Scientist: The target is a bacterial Sigma-54 factor interaction domain-containing protein: MLKLVERVARSNAAVLTTGESGTGKELIARAIHHYSMRCSRAWVDLKCAMPPELLLESELFGYEKGALRGAAATKPGLLELSNTGSVFLDEIGELPPRMQVKLLSLDGEPYYRLGGTRKISVDSRVIAATNADLEKALKEGSFRRDLYHSVAQVEIKVPPLRERTADIAPLQMSAR

The starting binder is a nanobody, numbered sequentially along its chain: EVQLVESGGGLVQAGGSLRLSCVASGIDVSFRTMAWYRQPPGNERDWVATIGRGEAVYADSVKGRFTVSRDNAKNTLYLQMNSLEPEDTATYYCWDTRDSIWGQGTLVTVSS

The predicted pose of the binder on its target:
Amino acid sequence: MLKLVERVARSNAAVLTTGESGTGKELIARAIHHYSMRCSRAWVDLKCAMPPELLLESELFGYEKGALRGAAATKPGLLELSNTGSVFLDEIGELPPRMQVKLLSLDGEPYYRLGGTRKISVDSRVIAATNADLEKALKEGSFRRDLYHSVAQVEIKVPPLRERTADIAPLQMSAR
Amino acid sequence: EVQLVESGGGLVQAGGSLRLSCVASGIDVSFRTMAWYRQPPGNERDWVATIGRGEAVYADSVKGRFTVSRDNAKNTLYLQMNSLEPEDTATYYCWDTRDSIWGQGTLVTVSS
Repeated sequence: MLKLVERVARSNAAVLTTGESGTGKELIARAIHHYSMRCSRAWVDLKCAMPPELLLESELFGYEKGALRGAAATKPGLLELSNTGSVFLDEIGELPPRMQVKLLSLDGEPYYRLGGTRKISVDSRVIAATNADLEKALKEGSFRRDLYHSVAQVEIKVPPLRERTADIAPLQMSAR
Repeated sequence: EVQLVESGGGLVQAGGSLRLSCVASGIDVSFRTMAWYRQPPGNERDWVATIGRGEAVYADSVKGRFTVSRDNAKNTLYLQMNSLEPEDTATYYCWDTRDSIWGQGTLVTVSS
């Protein structure tokens, strides 16, 4: 596991960590950043199951002053804060469909703050985690295939704690 | 279970300073994206500052006057507020982006 993490960390590839809740997906995500060329750069994290959807959107993409009721200040989004660094997207399988479309900007396509007119582009390494069955979600159409390919350039399956005895389990890498 | 407890609020004269604390349990603040929000009386919550692992970012109205910091040994997030103005009067909340947890808030009143 650690040797694979170190090898994957040296690239800029987007990484999807999968496995049951409590299997250490966050620890693996932090290790990827730690061993990366971005290790001294920003690390920003967010849970994609954040209700309501407007809060998730406003946190990720930010907003201009006055764009929302009560928005007294311009707020840069978490994606802007992660520029040249890494962004950790936890529970990515829980993204609402409209947010899945907007997150295609992770491939370097520009986006706007809520209420903004200036294009923003970020160079952020994406590290994502899910305990959801994304194969089922892709088949059912509830998760977009283009987003999956953007976030799962490398996939790391984290075994359950019950399967992690004394030795490192065999590691699997997948490419798209 | 994640809990956030804000403290350090109170009454202060304009131009004064306060340091707010947010003590966390159930998470490690050194590895979390955290934020400060404030809710002026009769208004919506409004963003003040965000800190990930890196530099903090501030709302324009507080930039240069407010500073976010962490004490990892105490698992505590701080908001140092200097040059306070009456417009800074609000209940201040810390917030964790991963668990979407709000604290109870701490009231800051700035008198003219």

Every effect on binding discussed here comes from computation rather than experiment, as does every structure.

The first trial combines T33->S, T50->V, G52->D and R98->N. The binder's T33 hydrogen-bonds to target D45, T50 rests on target L81, G52 grazes target W43, and R98 forms salt bridges with target E26, D45 and D90. Is this variant predicted to bind more or less avidly?

Colleague: Far less avidly, with no reliable placement on the target. No single edit can be blamed, and the starting design remains the baseline.

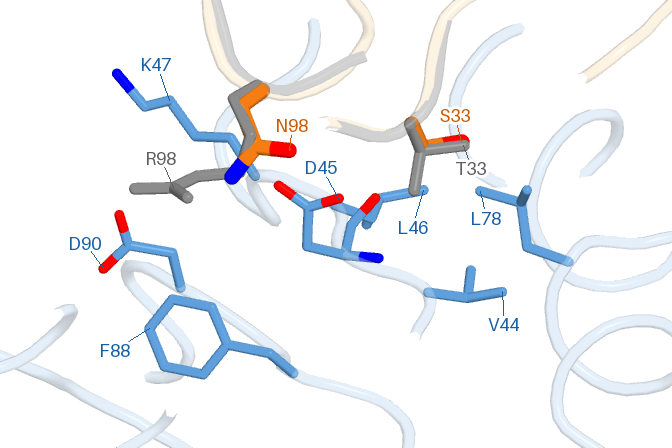
R98->N and T33->S are overlaid on the earlier pose near target D45, K47 and D90, with old side chains gray, new ones orange and target residues blue. Throughout, dashed lines are the polar contacts of just the one model drawn; the text counts only contacts that most of the models share.

Scientist: Does T50->H, at the CDR2 contact with target L81, weaken the predicted interaction?

Colleague: No, it is essentially unaffected, and the baseline stays. Histidine still meets L81, so the site seems to tolerate a ring, although binder T33 and R53 lose backbone hydrogen bonds.

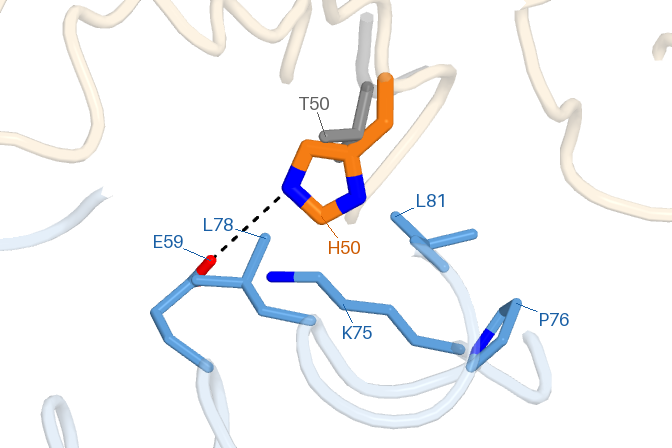
T50->H is shown with target P76, L78 and L81.

Scientist: Next come F31->L, R32->N, T33->S and T50->P. F31 lies against target R30 and R32 brushes target E26 and D45, while T33 and T50 hold D45 and L81. Is the modelled binding tighter or looser?

Colleague: Much looser, without a credible pose. Proline could distort the binder's strand, but the edits cannot be separated.

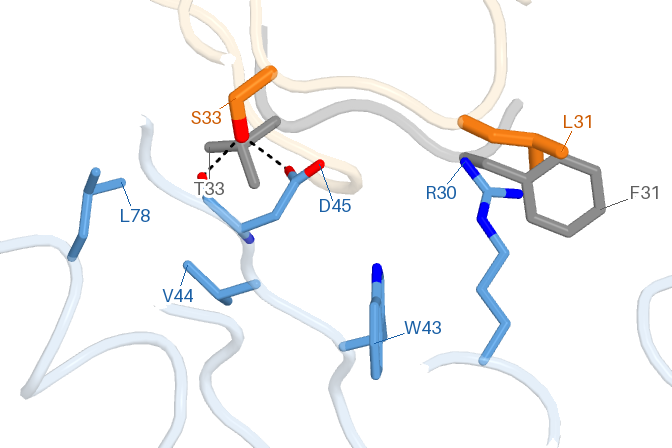
T33->S and F31->L are shown with target R30, W43 and D45.

Scientist: In CDR3, take T97->R, R98->Y, D99->Q and S100->W. T97 bonds to the target's D45 backbone, R98 pairs with its acidic residues, D99 pairs with its K47, and S100 skims its M50. Is that a predicted upgrade or downgrade?

Colleague: A large downgrade, and the complex is uncertain. Added bulk and the removal of salt-bridging residues may both contribute.

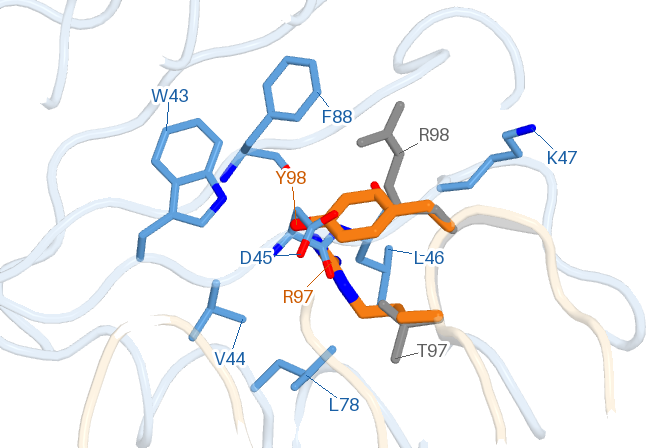
R98->Y and T97->R are overlaid on the earlier pose near target D45, L46 and K47.

Scientist: What happens to predicted binding with T97->G alone, where threonine bonds to the target's D45 backbone?

Colleague: It probably deteriorates sharply, and no dependable pose emerges. Glycine removes the hydroxyl and adds flexibility, so threonine may both anchor and shape CDR3.

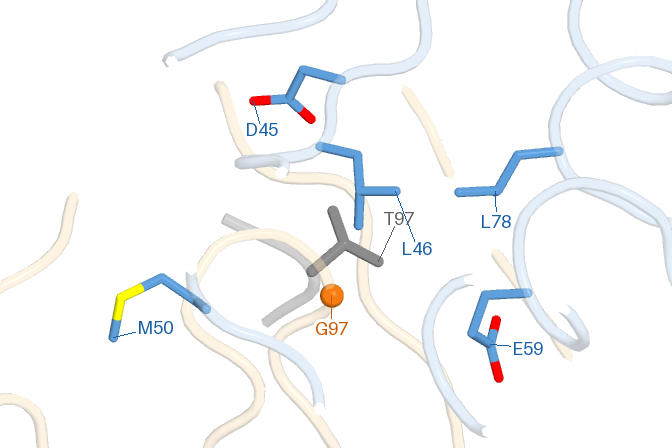
T97->G is shown with target D45, L46 and L78.

Scientist: R32->H replaces a CDR1 arginine that only brushes target E26 and D45. Is binding expected to be more or less avid?

Colleague: More avid, and this becomes the baseline. Histidine hardly reaches D45, while binder T97 gains contact with target E59 and binder W95 leaves target M50. Those small shifts don't clearly explain the gain.

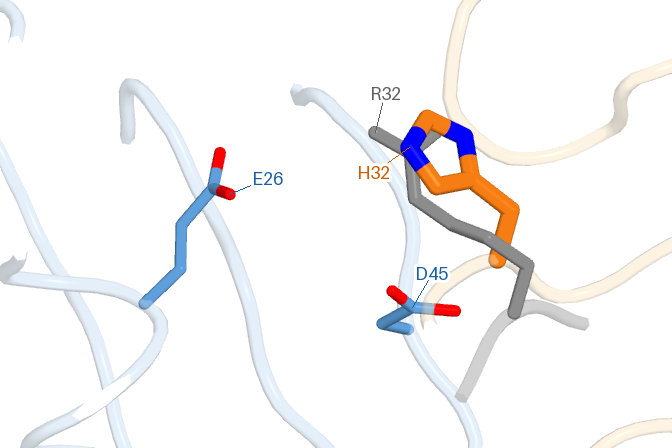
R32->H is shown with target E26 and D45.

Scientist: Binder R98 bridges to target E26, D45 and D90, lies along L46 and F88, and bonds to the K47 backbone. Does R98->G weaken the modelled interaction?

Colleague: No, it is about level, so we keep the baseline. Glycine makes only faint contacts, and binder D99 loses its salt bridge to K47. However, binder H32 and T97 gain hydrogen bonds to D45 and W95 regains M50, which may compensate.

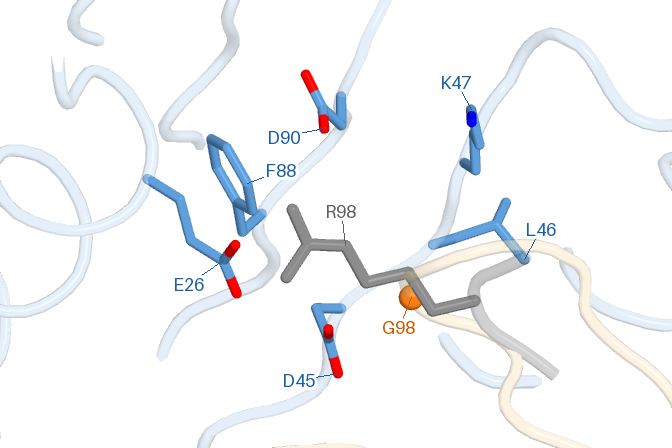
R98->G is shown with target E26, D45, K47 and D90.

Scientist: G52->Q changes the CDR2 glycine that grazes target W43. Is it a tighter or looser binder in the prediction?

Colleague: Far looser, with no trustworthy pose. There is probably too little room for a long polar side chain beside the target's strand.

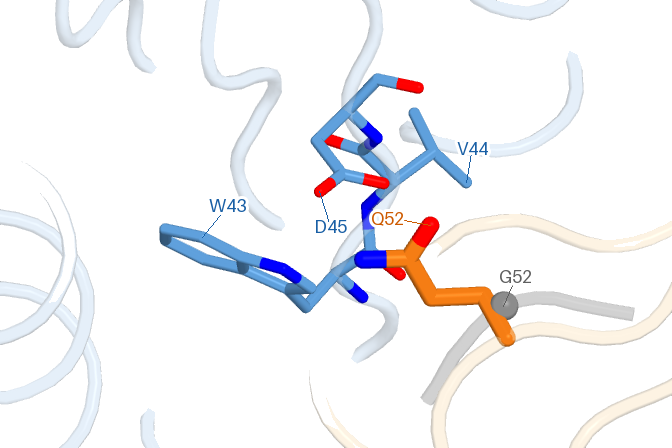
G52->Q is overlaid on the earlier pose near target W43, V44 and D45.

Scientist: Binder S100 sits against target M50. Is S100->R a computed upgrade or downgrade?

Colleague: A steep downgrade. Arginine touches target M50 and L55 and bonds to the P51 backbone, but binder W95 loses L55 and R98 loses its backbone bond to K47. The long, charged side chain seems to displace more useful contacts on this hydrophobic patch.

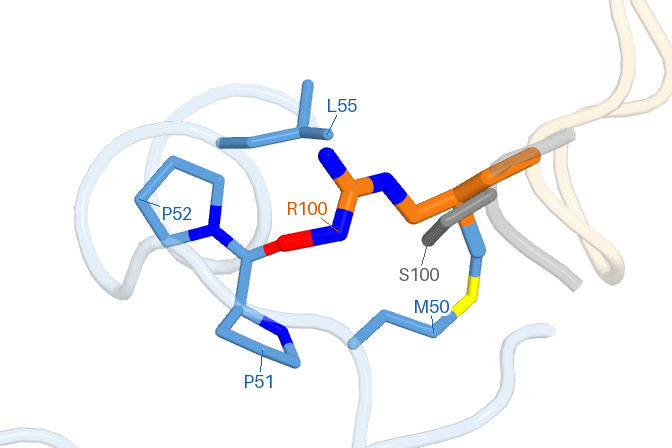
S100->R is shown with target M50, P51 and L55.

Scientist: In CDR2, V57 leans on target L81. What does V57->F do to predicted binding?

Colleague: It probably deteriorates. Phenylalanine keeps L81 but finds no new partner, and binder T97 loses target E59. The larger ring may nudge the binder out of position.

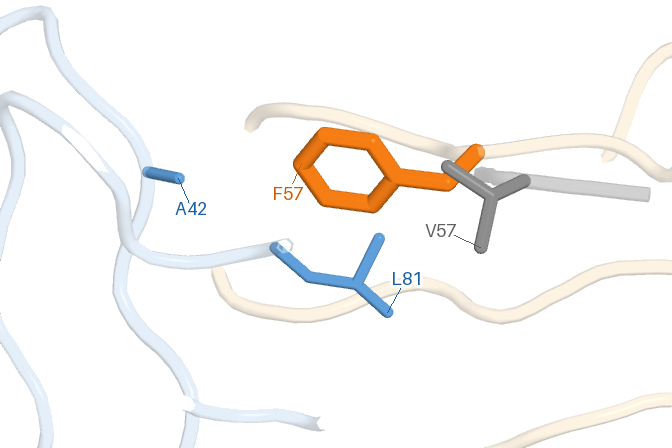
V57->F is shown with target A42 and L81.

Scientist: R98->S replaces the arginine bridging to target E26, D45 and D90. Is modelled binding more or less avid?

Colleague: Less avid. Serine keeps only a hydrogen bond to D45. Lost charge cannot be the whole reason, since glycine was tolerated; perhaps glycine lets the neighbors adjust in a way serine does not.

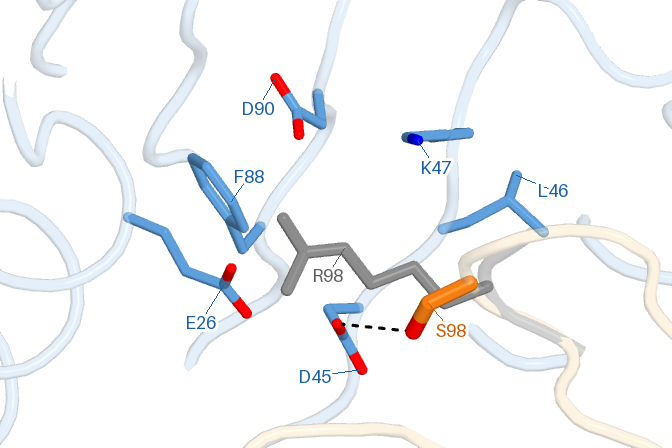
R98->S is shown with target E26, D45 and D90.

Scientist: Does G52->A, at the glycine just touching target W43, weaken the predicted interaction?

Colleague: No, it tightens greatly, giving a new baseline. Alanine nestles against target V44. Binder Y37 gains a hydrogen bond to target K75, and binder E55 takes over from T50 against L81. A methyl group plausibly fills a gap too small for glutamine and steadies the backbone.

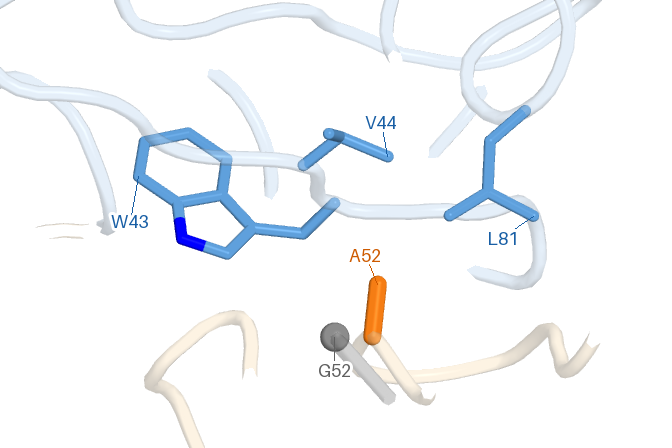
G52->A is shown with target W43, V44 and L81.

Scientist: Now take T33->A, R53->W, R98->G and S100->A. T33 bonds to target D45, R53 lies on W43 and pairs with its backbone, R98 holds the acidic cluster, and S100 touches M50. Is predicted binding tighter or looser?

Colleague: Looser. A33 keeps only its backbone bond to D45, W53 moves to target S40, R41 and A42, G98 makes slight contact, and A100 meets K47 and M50. Binder A52 also loses V44. A poorer grip on the target's strand may matter, but no edit is isolated.

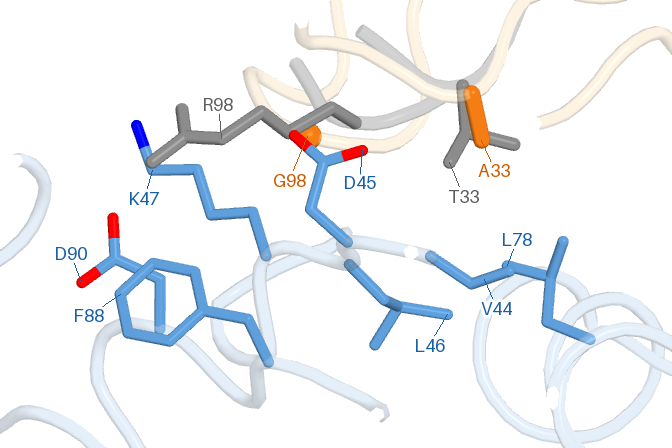
R98->G and T33->A are shown with target D45, K47 and D90.

Scientist: With A52 in the baseline, R98 still bridges to target E26, D45 and D90. Is R98->G alone a predicted upgrade or downgrade?

Colleague: A downgrade this time. The salt bridges go, and despite new hydrogen bonds from binder H32 and T97, the A52 contact with target V44 and the Y37 bond to target K75 disappear. Glycine may undo the fit that A52 brought, so its effect depends on the surrounding sequence.

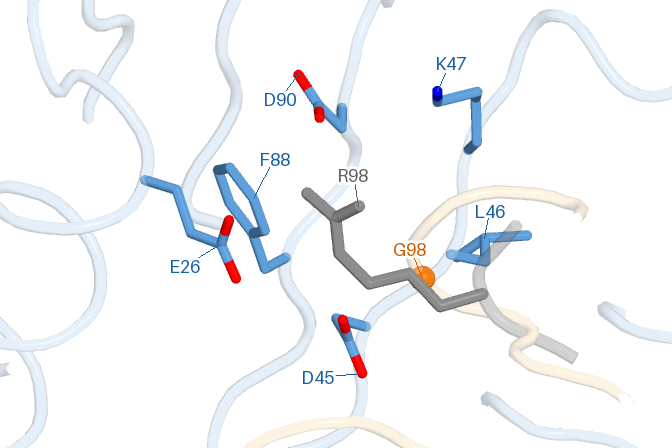
R98->G is shown with target E26, D45, F88 and D90.

Scientist: Consider T33->W, A52->V, T97->V and D99->Y, whose current residues contact target D45, V44, E59 and K47 respectively. What is expected of binding?

Colleague: It probably deteriorates severely, and the binder finds no convincing position. Crowding at 33 or 52 is plausible, as is the loss of polar groups, but the cause is unresolved.

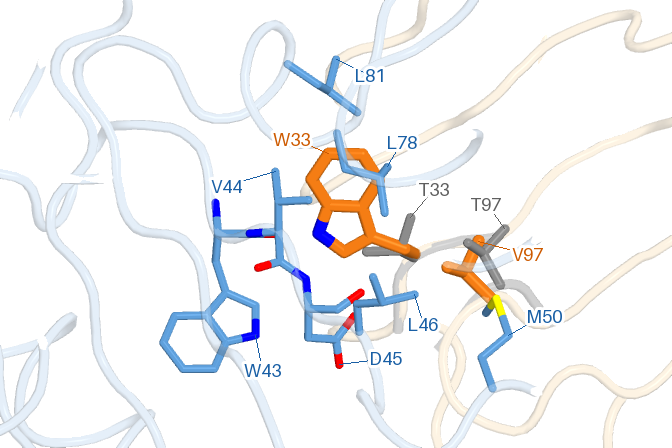
T33->W and T97->V are overlaid on the earlier pose near target V44, D45 and L78.

Scientist: Binder R53 lies on target W43 and pairs with its backbone. Is R53->S predicted to bind more or less avidly?

Colleague: Less avidly. Serine still touches W43 and bonds to its backbone, but binder A52 loses V44 and Y37 loses K75. In this sequence, arginine may help hold that arrangement.

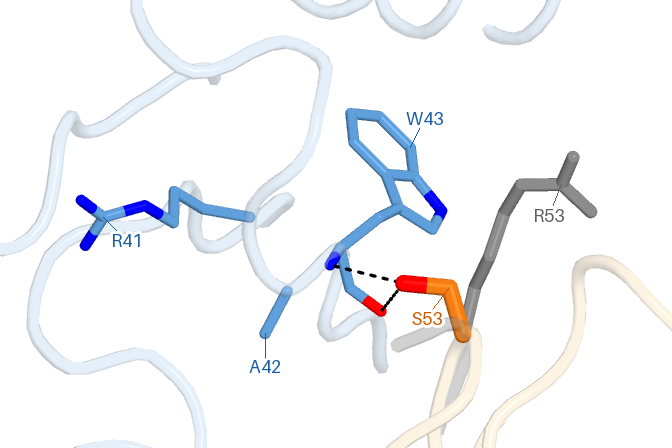
R53->S is shown with target R41, A42 and W43.

Scientist: Take R53->S, R98->G, D99->I and S100->A together. R53 contacts target W43, R98 the acidic cluster, D99 K47 and S100 M50. Does the modelled interaction weaken?

Colleague: No, it tightens, and this becomes the baseline. S53 touches target A42 and bonds to the W43 backbone, G98 and I99 make only light contact, and A100 lies against K47 and M50. Binder W95 gains M50 and a hydrogen bond to E59, and T50 regains L81, though A52 loses V44 and Y37 loses K75. R53->S and R98->G each hurt alone, so the gain presumably needs D99->I, S100->A or the combination.

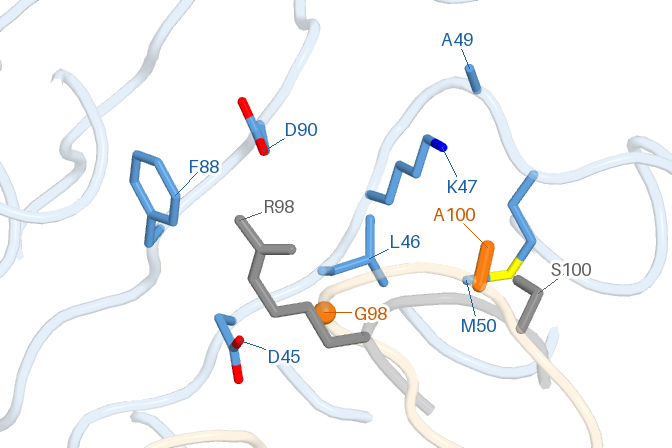
R98->G and S100->A are shown with target D45, K47 and M50.

Scientist: Which design is best overall?

Colleague: That one, carrying R32->H, G52->A, R53->S, R98->G, D99->I and S100->A. It is predicted to bind far better than the start, with a confidently modelled interface: EVQLVESGGGLVQAGGSLRLSCVASGIDVSFHTMAWYRQPPGNERDWVATIASGEAVYADSVKGRFTVSRDNAKNTLYLQMNSLEPEDTATYYCWDTGIAIWGQGTLVTVSS

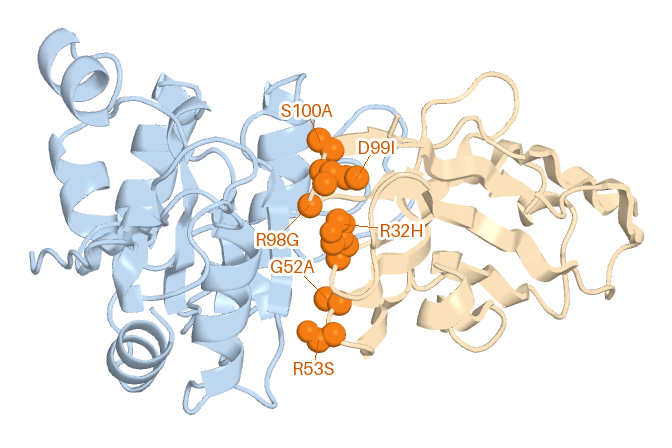
The final complex shows the target in pale blue, the binder in pale orange and the side chains that differ from the start as orange spheres.

Scientist: What does this target want from a binder?

Colleague: The predictions favor hydrogen bonding along the target's strand from W43 to K47, supplied by binder T33, S53 and T97. Threonine at 97 has the most direct support. Beside that strand, alanine is the favored size at binder position 52, and histidine does better than arginine at 32.

Nonpolar contacts surround this core: binder W95, A100 and W102 cover target M50 and L55, T50 and V57 meet L81, and F31 meets R30. The framework contributes too, with Y37 bonding to target E59, and E44, D46 and W47 lining the target's loop from R69 to P76. Those framework residues were never varied, so their importance is inferred from contacts.

The predictions disfavor glutamine at 52, phenylalanine at 57, glycine at 97, serine at 98 and arginine at 100. Salt bridges from 98 and 99 can be given up, but that brought a gain only with small residues at 53, 98 and 100 alongside isoleucine at 99, so those edits are best kept together.